Target, a phosphoenolpyruvate–glycerone phosphotransferase from Eubacteriales (possibly a single domain): MAEALSKQYFINVIKDLIPWSEARKEYFTDLDSAIGDGDHGMNLSIGFREVGAHVDEWSAESVASFYKKVGKALLDKVGGSAGPLYGSFFMKFGVPIKQKGSDEGASFDEFVEMMDKAVAIIQKRGKSTIGEKTMNDTLMPAFDALKAAHDAGDDIKTAMGKAVEAGKAGLESTRDMIATKGRAMRLGERAIGHLDPGAASTAEMLEIFYKNMPDA

Starting binder, a 125-residue nanobody: QVQLQESGGGLVQPGSSLRLSCAASGFTFSNYYMHWVRQAPGKGPEWVSIISAVRGQTNYATSVKGRFSISRDNPSKTLYLQMNSLRPEDSAVYYCARDRPGGPRVPRNGNFDYRGQGTQVTVSS

The predicted pose of the binder on its target:
């Protein structure tokens, strides 16, 4: 299958996430203060600082190995529930291409599989489904839109743009949800009116995946 | 044009099971989240269940969780609701409803733009 995304694309995504985590730290922490313990943005920034300290070294490896190391760093350094979830996302993302060499990228079919594996582990590890006010409420609609656009014959950037928009709609839907997972669960109806911080950070992460894609 | 047609309702005794079906046409069924909603006489619509378009993630209202199971068959464009351990309070007209691809949440007022004609379920002791 023809390569749609180069190895450099995958490197650029991680390199953009590093400064993004610092720039958005206060926003995600403010969202988390409304329904959680007020540290989501700080936790992400700590994890991505560790990634940043090693990104040049790790990016010399295959995409799968590189993303596994990114995921391990997030798992090890990010506190709260975000660490296991973000860490698992990145660790699983490269599984469909783990046999590729250190200079190879991914086809569109492979990228859909990579997103599929990453989204699936969030559901499994978080023990969550749609409608529970979690990052799954961004990821599941985004994946469904990506898959639908792929099957309809869209080019990869158009498909990922549709995924980003569906993820943003999923994020916005969390405003009306009562949380059944995590710290926000104790709030009951008082969680209504507030966006889920994990859904919000995930929506922005997906946009970084999109923005780095080559134009058609 | 979007069409949804429910079937499978009936009159049953408490503890019985029923399986509802919803035939969909006029849209790409596999792109849309689907819901079951019910409405008892003199009451507003009550959301029952949701299923995602591709991965088949589901969620349920607390009142039916553990007793009802939503499923879909995308090739045949059909949505299902398996209702077990039926109770008199489950008596209602049941509607299938279409949601947007990225919208896992029932609208606050329970108003779906696209629903079928409904099928009557009556659970009588």
């Amino acid at each position: 299958m023809a390569e749609a995304l180069s190895k450099q694309y995958f490197i650029n995504v991680i390199k953009d996430l590093i400064p993004w985590s610092e720039a958005r730290k206060e926003y995600f922490t403010d969202l988390d203060s409304a329904i959680g313990d007020g540290d989501h943005g700080m936790n992400l920034s700590i994890g991505f600082r560790e990634v940043g300290a090693h990104v040049d070294e790790w990016s010399a490896e295959s995409v799968a190995s590189f993303y596994k190391k990114v995921g391990k760093a997030l798992l090890d350094k990010v506190g709260g529930s975000a660490g296991p979830l973000y860490g698992s996302f990145f660790m699983k993302f490269g599984v469909p291409i783990k046999q590729k060499g250190s200079d190879e990228g991914a086809s569109f079919d492979e990228f859909v599989e990579m997103m599929d594996k990453a989204v699936a582990i969030i559901q499994k590890r978080g023990k969550s489904t749609i409608g529970e006010k979690t990052m799954n409420d961004t990821l599941m609609p985004a994946f469904d839109a990506l898959k639908a656009a792929h099957d309809a014959g869209d080019d990869i950037k158009t498909a990922m743009g549709k995924a980003v928009e569906a993820g943003k709609a999923g994020l916005e839907s969390t405003r009306d949800m009562i949380a059944t997972k995590g710290r926000a669960m104790r709030l009951g109806e008082r969680a209504i009116g507030h966006l889920d911080p994990g859904a919000a950070s995930t929506a922005e992460m997906l946009e970084i995946f999109y923005k780095n894609m080559p134009d058609a | 044009q979007v069409q949804l047609q429910e079937s499978g309702g009936g009159l049953v005794q408490p503890g019985s099971s029923l399986r509802l079906s919803c035939a969909a046409s006029g849209f790409t069924f596999s792109n849309y989240y689907m819901h079951w909603v019910r409405q008892a006489p003199g009451k507003g619509p009550e959301w029952v269940s949701i299923i995602s378009a591709v991965r088949g993630q589901t969620n349920y209202a607390t009142s039916v969780k553990g007793r009802f199971s939503i499923s879909r068959d995308n090739p045949s464009k059909t949505l299902y609701l398996q209702m077990n351990s039926l109770r008199p309070e489950d008596s209602a007209v049941y509607y299938c409803a279409r949601d947007r691809p990225g919208g896992p949440r029932v609208p606050r007022n329970g108003n779906f733009d696209y629903r079928g004609q409904g099928t009557q379920v009556t659970v009588s002791s």

The site combines helical target residues, including Asp116, Gln123, Met140, Phe143 and Asp144, with a loop carrying Thr129 and Ile130. The starting nanobody meets it mainly through CDR2. Numbering is sequential along each chain and follows no antibody scheme. All structures and binding effects described here come from computation, not experiment.

## Candidate 1: Y33H

Y33H replaces a CDR1 tyrosine that rests against target Ile130 and hydrogen-bonds to Asp144. The model suggests that this mutation hinders recognition of the target. No reliable pose emerges, but histidine may be too short to span both partners. Tyrosine stays.

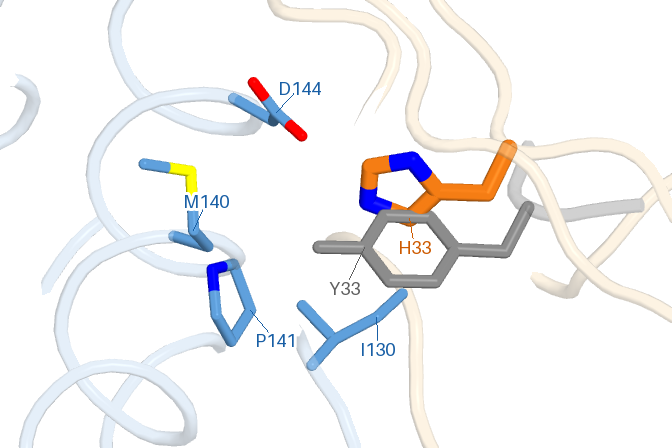
Y33H (old side chain gray, new orange) with target Ile130, Met140, Pro141 and Asp144 (blue). Each close-up shows one of several predicted models, with close polar atoms joined by dashes; some don't hold up in repeat predictions, and the text doesn't count them.

## Candidate 2: V54Y

V54Y enlarges a CDR2 valine that touches target Asp144. Modelled in complex, the variant is seemingly a stronger binder and becomes the best design so far. The tyrosine reaches target Phe143 and Lys147, probably burying more helical surface, although binder Gln57 no longer packs against target Ile130.

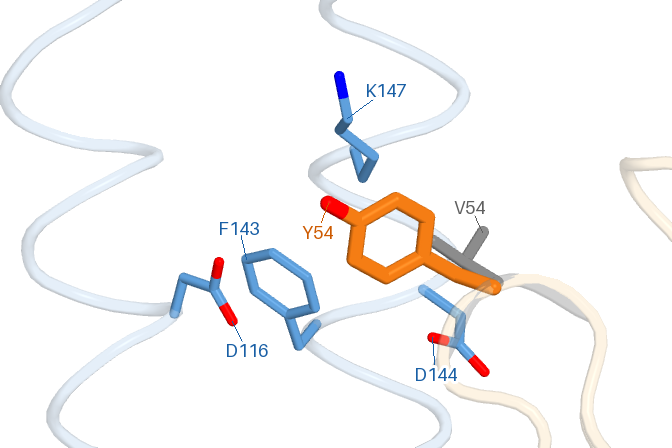
V54Y with target Asp116, Phe143, Asp144 and Lys147.

## Candidate 3: N59H

N59H alters a CDR2 asparagine that contacts target Thr129 and hydrogen-bonds to the Ile130 backbone. Predicted affinity worsens, and the mutation is dropped. Histidine touches only target Gly131, suggesting that the lost backbone bond helps secure the loop.

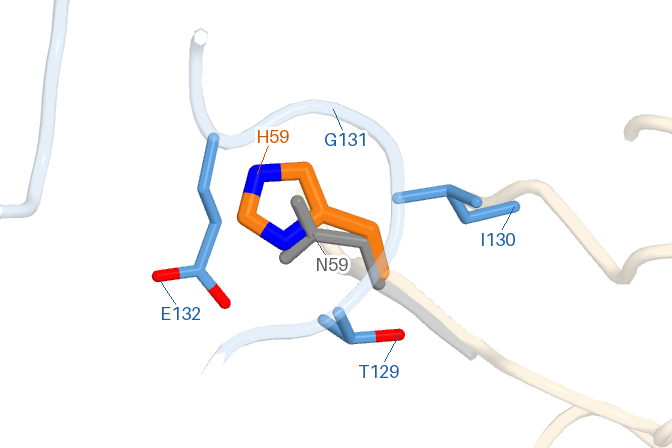
N59H beside target Thr129, Ile130, Gly131 and Glu132.

## Candidate 4: N59I

N59I makes the same position, against target Thr129 and Ile130, hydrophobic. Following this mutation, computed binding is greatly reduced, so asparagine remains. The complex cannot be modelled with confidence, but isoleucine's inability to form a side-chain hydrogen bond is a plausible cause.

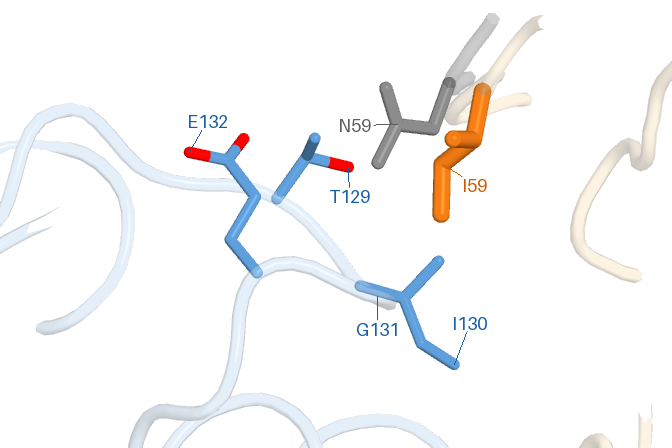
N59I beside target Thr129, Ile130, Gly131 and Glu132.

## Candidate 5: R108K

R108K exchanges a CDR3 arginine lying against target Ile192 for another cation. With it in place, the target is predicted to be engaged about as well as by the best design so far, which is retained. Lysine makes no persistent contact, so the original one seems dispensable.

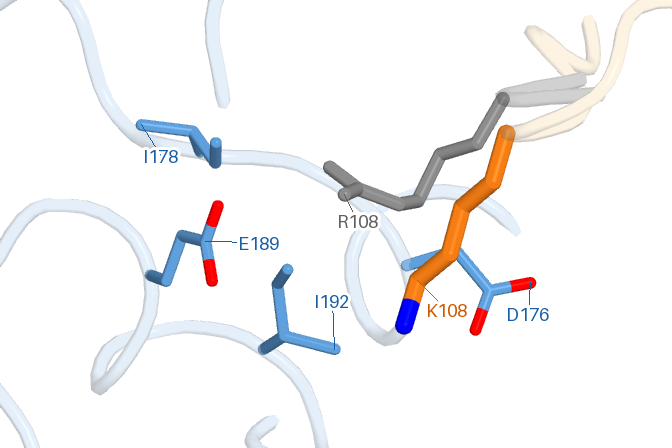
R108K with target Asp176, Ile178, Glu189 and Ile192.

## Candidate 6: Q57T

Q57T shortens a CDR2 glutamine that touches target Met140 and hydrogen-bonds to Gln123, Thr129, Asn136 and the Ile130 backbone. As modelled, it appears to leave binding essentially unaffected and is not adopted. Threonine keeps only the bond to target Gln123 and the Met140 contact. The other bonds may scarcely repay the cost of removing water from polar groups.

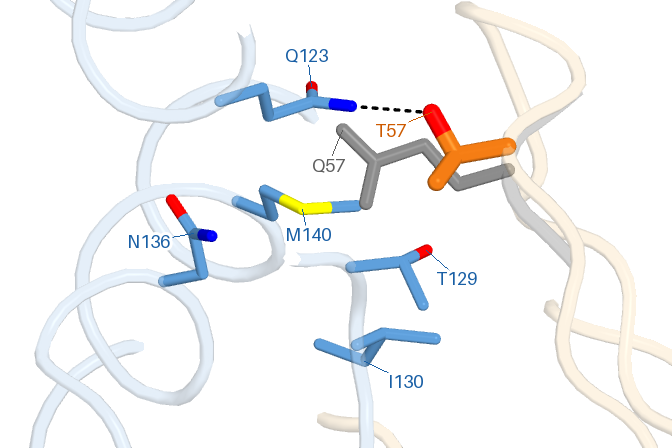
Q57T with target Gln123, Thr129, Ile130, Asn136 and Met140.

## Candidate 7: R108N

R108N puts a small, neutral amide in place of the arginine touching target Ile192. The model suggests little effect on recognition, and arginine is kept. Asparagine finds no stable partner, implying that neither length nor charge matters much here.

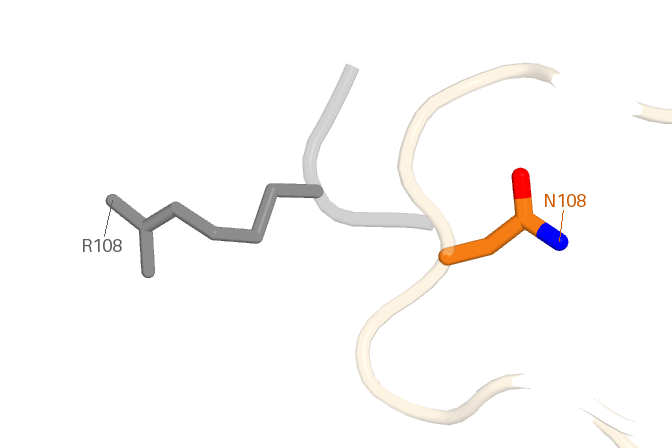
R108N, with the old binder overlaid on the new pose and no target residue near enough to draw.

## Candidate 8: R55W

R55W replaces a CDR2 arginine that forms a salt bridge with target Asp116 and lies along Ala120, Met140 and Phe143. The modelled variant is seemingly a much weaker binder and is discarded. Its placement is uncertain, so contacts offer no explanation; the bulky indole may fit poorly.

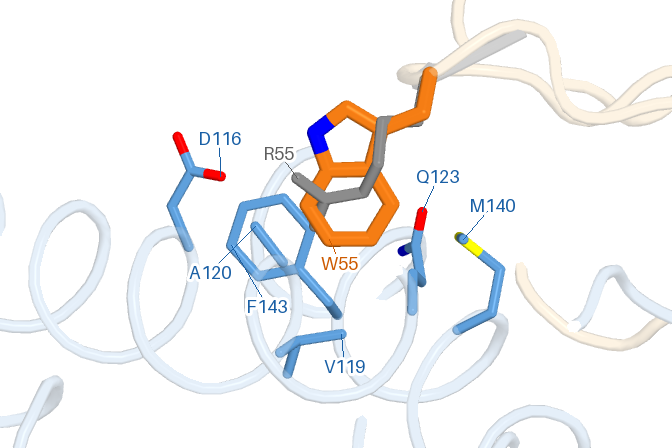
R55W with target Asp116, Ala120, Met140 and Phe143.

## Candidate 9: Q57Y

Q57Y substitutes an aromatic ring for the glutamine bonded to target Gln123, Thr129, Ile130 and Asn136. Predicted affinity improves, and Q57Y is carried forward with V54Y. Tyrosine makes none of those hydrogen bonds but lies against target Gln123 and Met140. A broad ring probably suits this partly nonpolar patch better than an amide does.

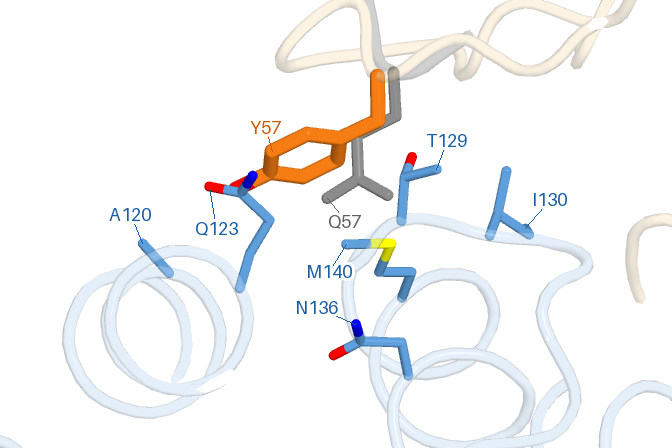
Q57Y with target Gln123, Thr129, Ile130, Asn136 and Met140.

## Candidate 10: N31Y

N31Y enlarges a CDR1 asparagine that touches target Ala148. Following this mutation, computed binding is reduced, and asparagine stays. Tyrosine touches the same alanine and gains no partner, so the contacts do not explain the loss.

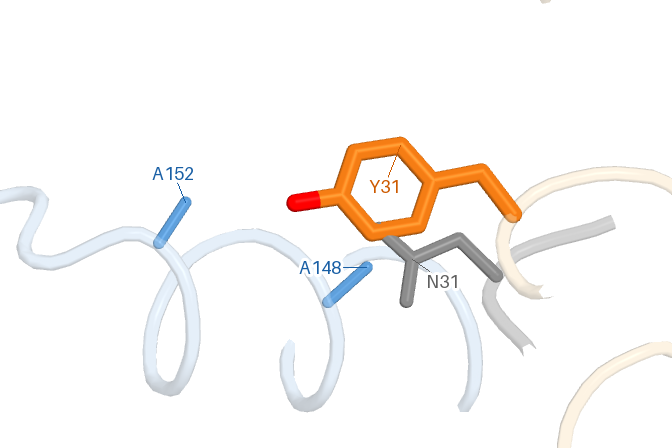
N31Y near target Ala148 and Ala152.

## Candidate 11: R55Y

R55Y replaces the arginine that now pairs with target Asp116 and touches Ala120. With it in place, the target is predicted to be engaged far better than by the best design so far, and the mutation is kept.

The pose shifts. Tyrosine hydrogen-bonds to target Asp116, contacts Phe143 and Asp144, and bonds to Asp144 through its own backbone. Binder Ser52 and the Tyr54 backbone also gain bonds to that aspartate, while binder Tyr33 releases it. Binder Tyr54 takes over from Asn31 against target Ala148. The gain plausibly reflects this reseating of CDR2, which would outweigh the lost salt bridge.

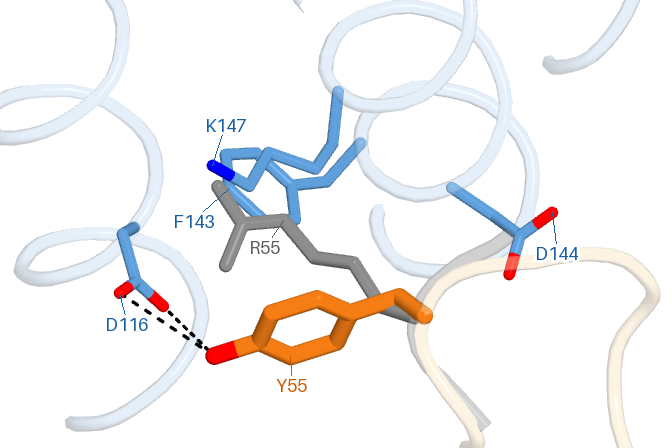
R55Y, with the old binder overlaid on the new pose, beside target Asp116, Phe143, Asp144 and Lys147.

## Candidate 12: R105L

R105L removes the charge of a CDR3 arginine that only grazes target Ser173. As modelled, it appears to impair binding severely and is rejected. No dependable pose results. So slight a contact cannot explain the loss; the arginine may support loop shape or longer-range electrostatic attraction.

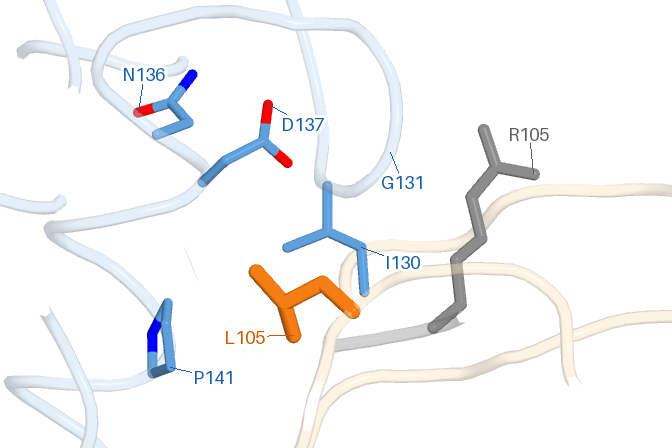
R105L with target Ile130, Gly131, Asn136, Asp137 and Pro141.

## Candidate 13: G56Y

G56Y adds a side chain to a CDR2 glycine in marginal contact with target Asp144. The model suggests that it hinders recognition, so glycine remains. Tyrosine likewise only brushes the aspartate, and the turn may prefer glycine's backbone freedom.

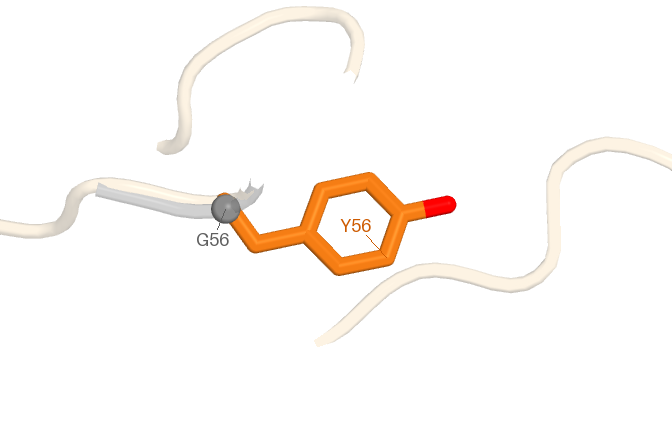
G56Y, with no target residue near enough to draw.

## Candidate 14: Y54R

Y54R replaces the tyrosine that now contacts target Lys147 and Ala148 and hydrogen-bonds to Asp151 and, through its backbone, Asp144. In the modelled complex, the variant seems a far weaker binder and is set aside. Arginine preserves only the backbone bond and the alanine contact. Lost ring packing, perhaps with repulsion from target Lys147, is a likely cause.

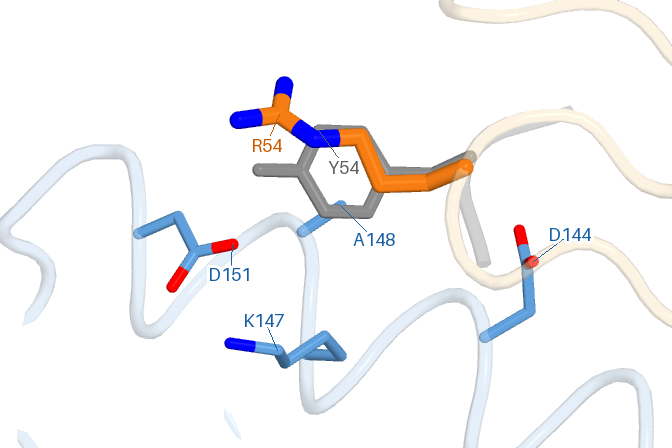
Y54R with target Asp144, Lys147, Ala148 and Asp151.

## Candidate 15: Y57S

Y57S removes the ring now lying against target Ile130, Met140 and Phe143. Predicted affinity worsens sharply, and tyrosine is retained. Serine only hydrogen-bonds to target Gln123. Binder Asn31 and Tyr33 regain their earlier contacts, while binder Ser52 loses target Asp144 and binder Tyr54 loses its packing against target Ala148 and its bond to Asp151. The ring probably both covers a hydrophobic patch and steadies the shifted pose.

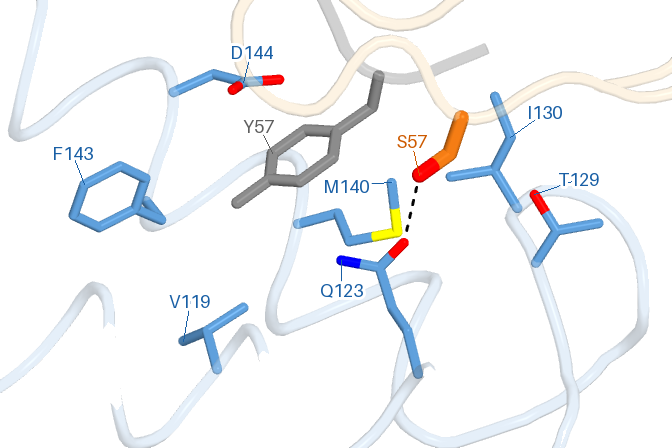
Y57S with target Gln123, Ile130, Met140, Phe143 and Asp144.

## Resulting design

The best design overall carries V54Y, R55Y and Q57Y and is predicted to bind far better than the starting nanobody, with a confidently modelled interface.

Its sequence: QVQLQESGGGLVQPGSSLRLSCAASGFTFSNYYMHWVRQAPGKGPEWVSIISAYYGYTNYATSVKGRFSISRDNPSKTLYLQMNSLRPEDSAVYYCARDRPGGPRVPRNGNFDYRGQGTQVTVSS

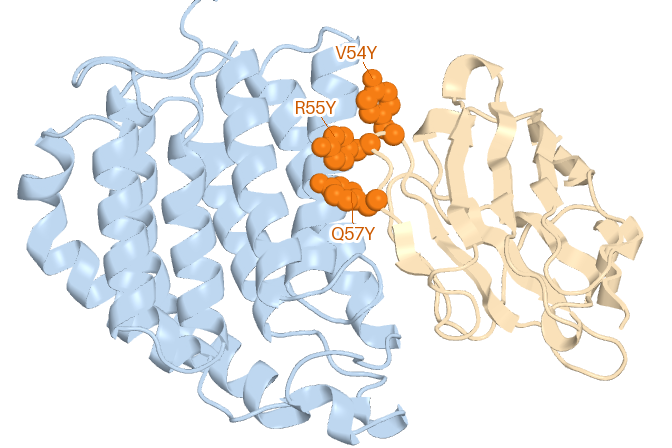
The final complex, with the target pale blue, the binder pale orange and the mutated side chains as orange spheres.

The predictions favor an aromatic CDR2 seated around target Asp144, which takes hydrogen bonds from binder Ser52 and the backbone at positions 54 and 55. Tyrosine is preferred at binder position 54 for target Lys147, Ala148 and Asp151, at 55 for Asp116 and Phe143, and at 57 for Ile130, Met140 and Phe143. At the target loop, binder Asn59 supplies an amide that bonds to the Ile130 backbone and Glu132, supported by binder Tyr33, Ile50 and Thr58.

The predictions disfavor histidine at binder position 33, arginine at 54, tryptophan at 55, serine at 57, and histidine or isoleucine at 59. Tyrosine is also unfavorable at 31 and 56, where it finds no new partner. In CDR3, position 108 tolerates lysine or asparagine, whereas Arg105 is better kept despite its minimal contact.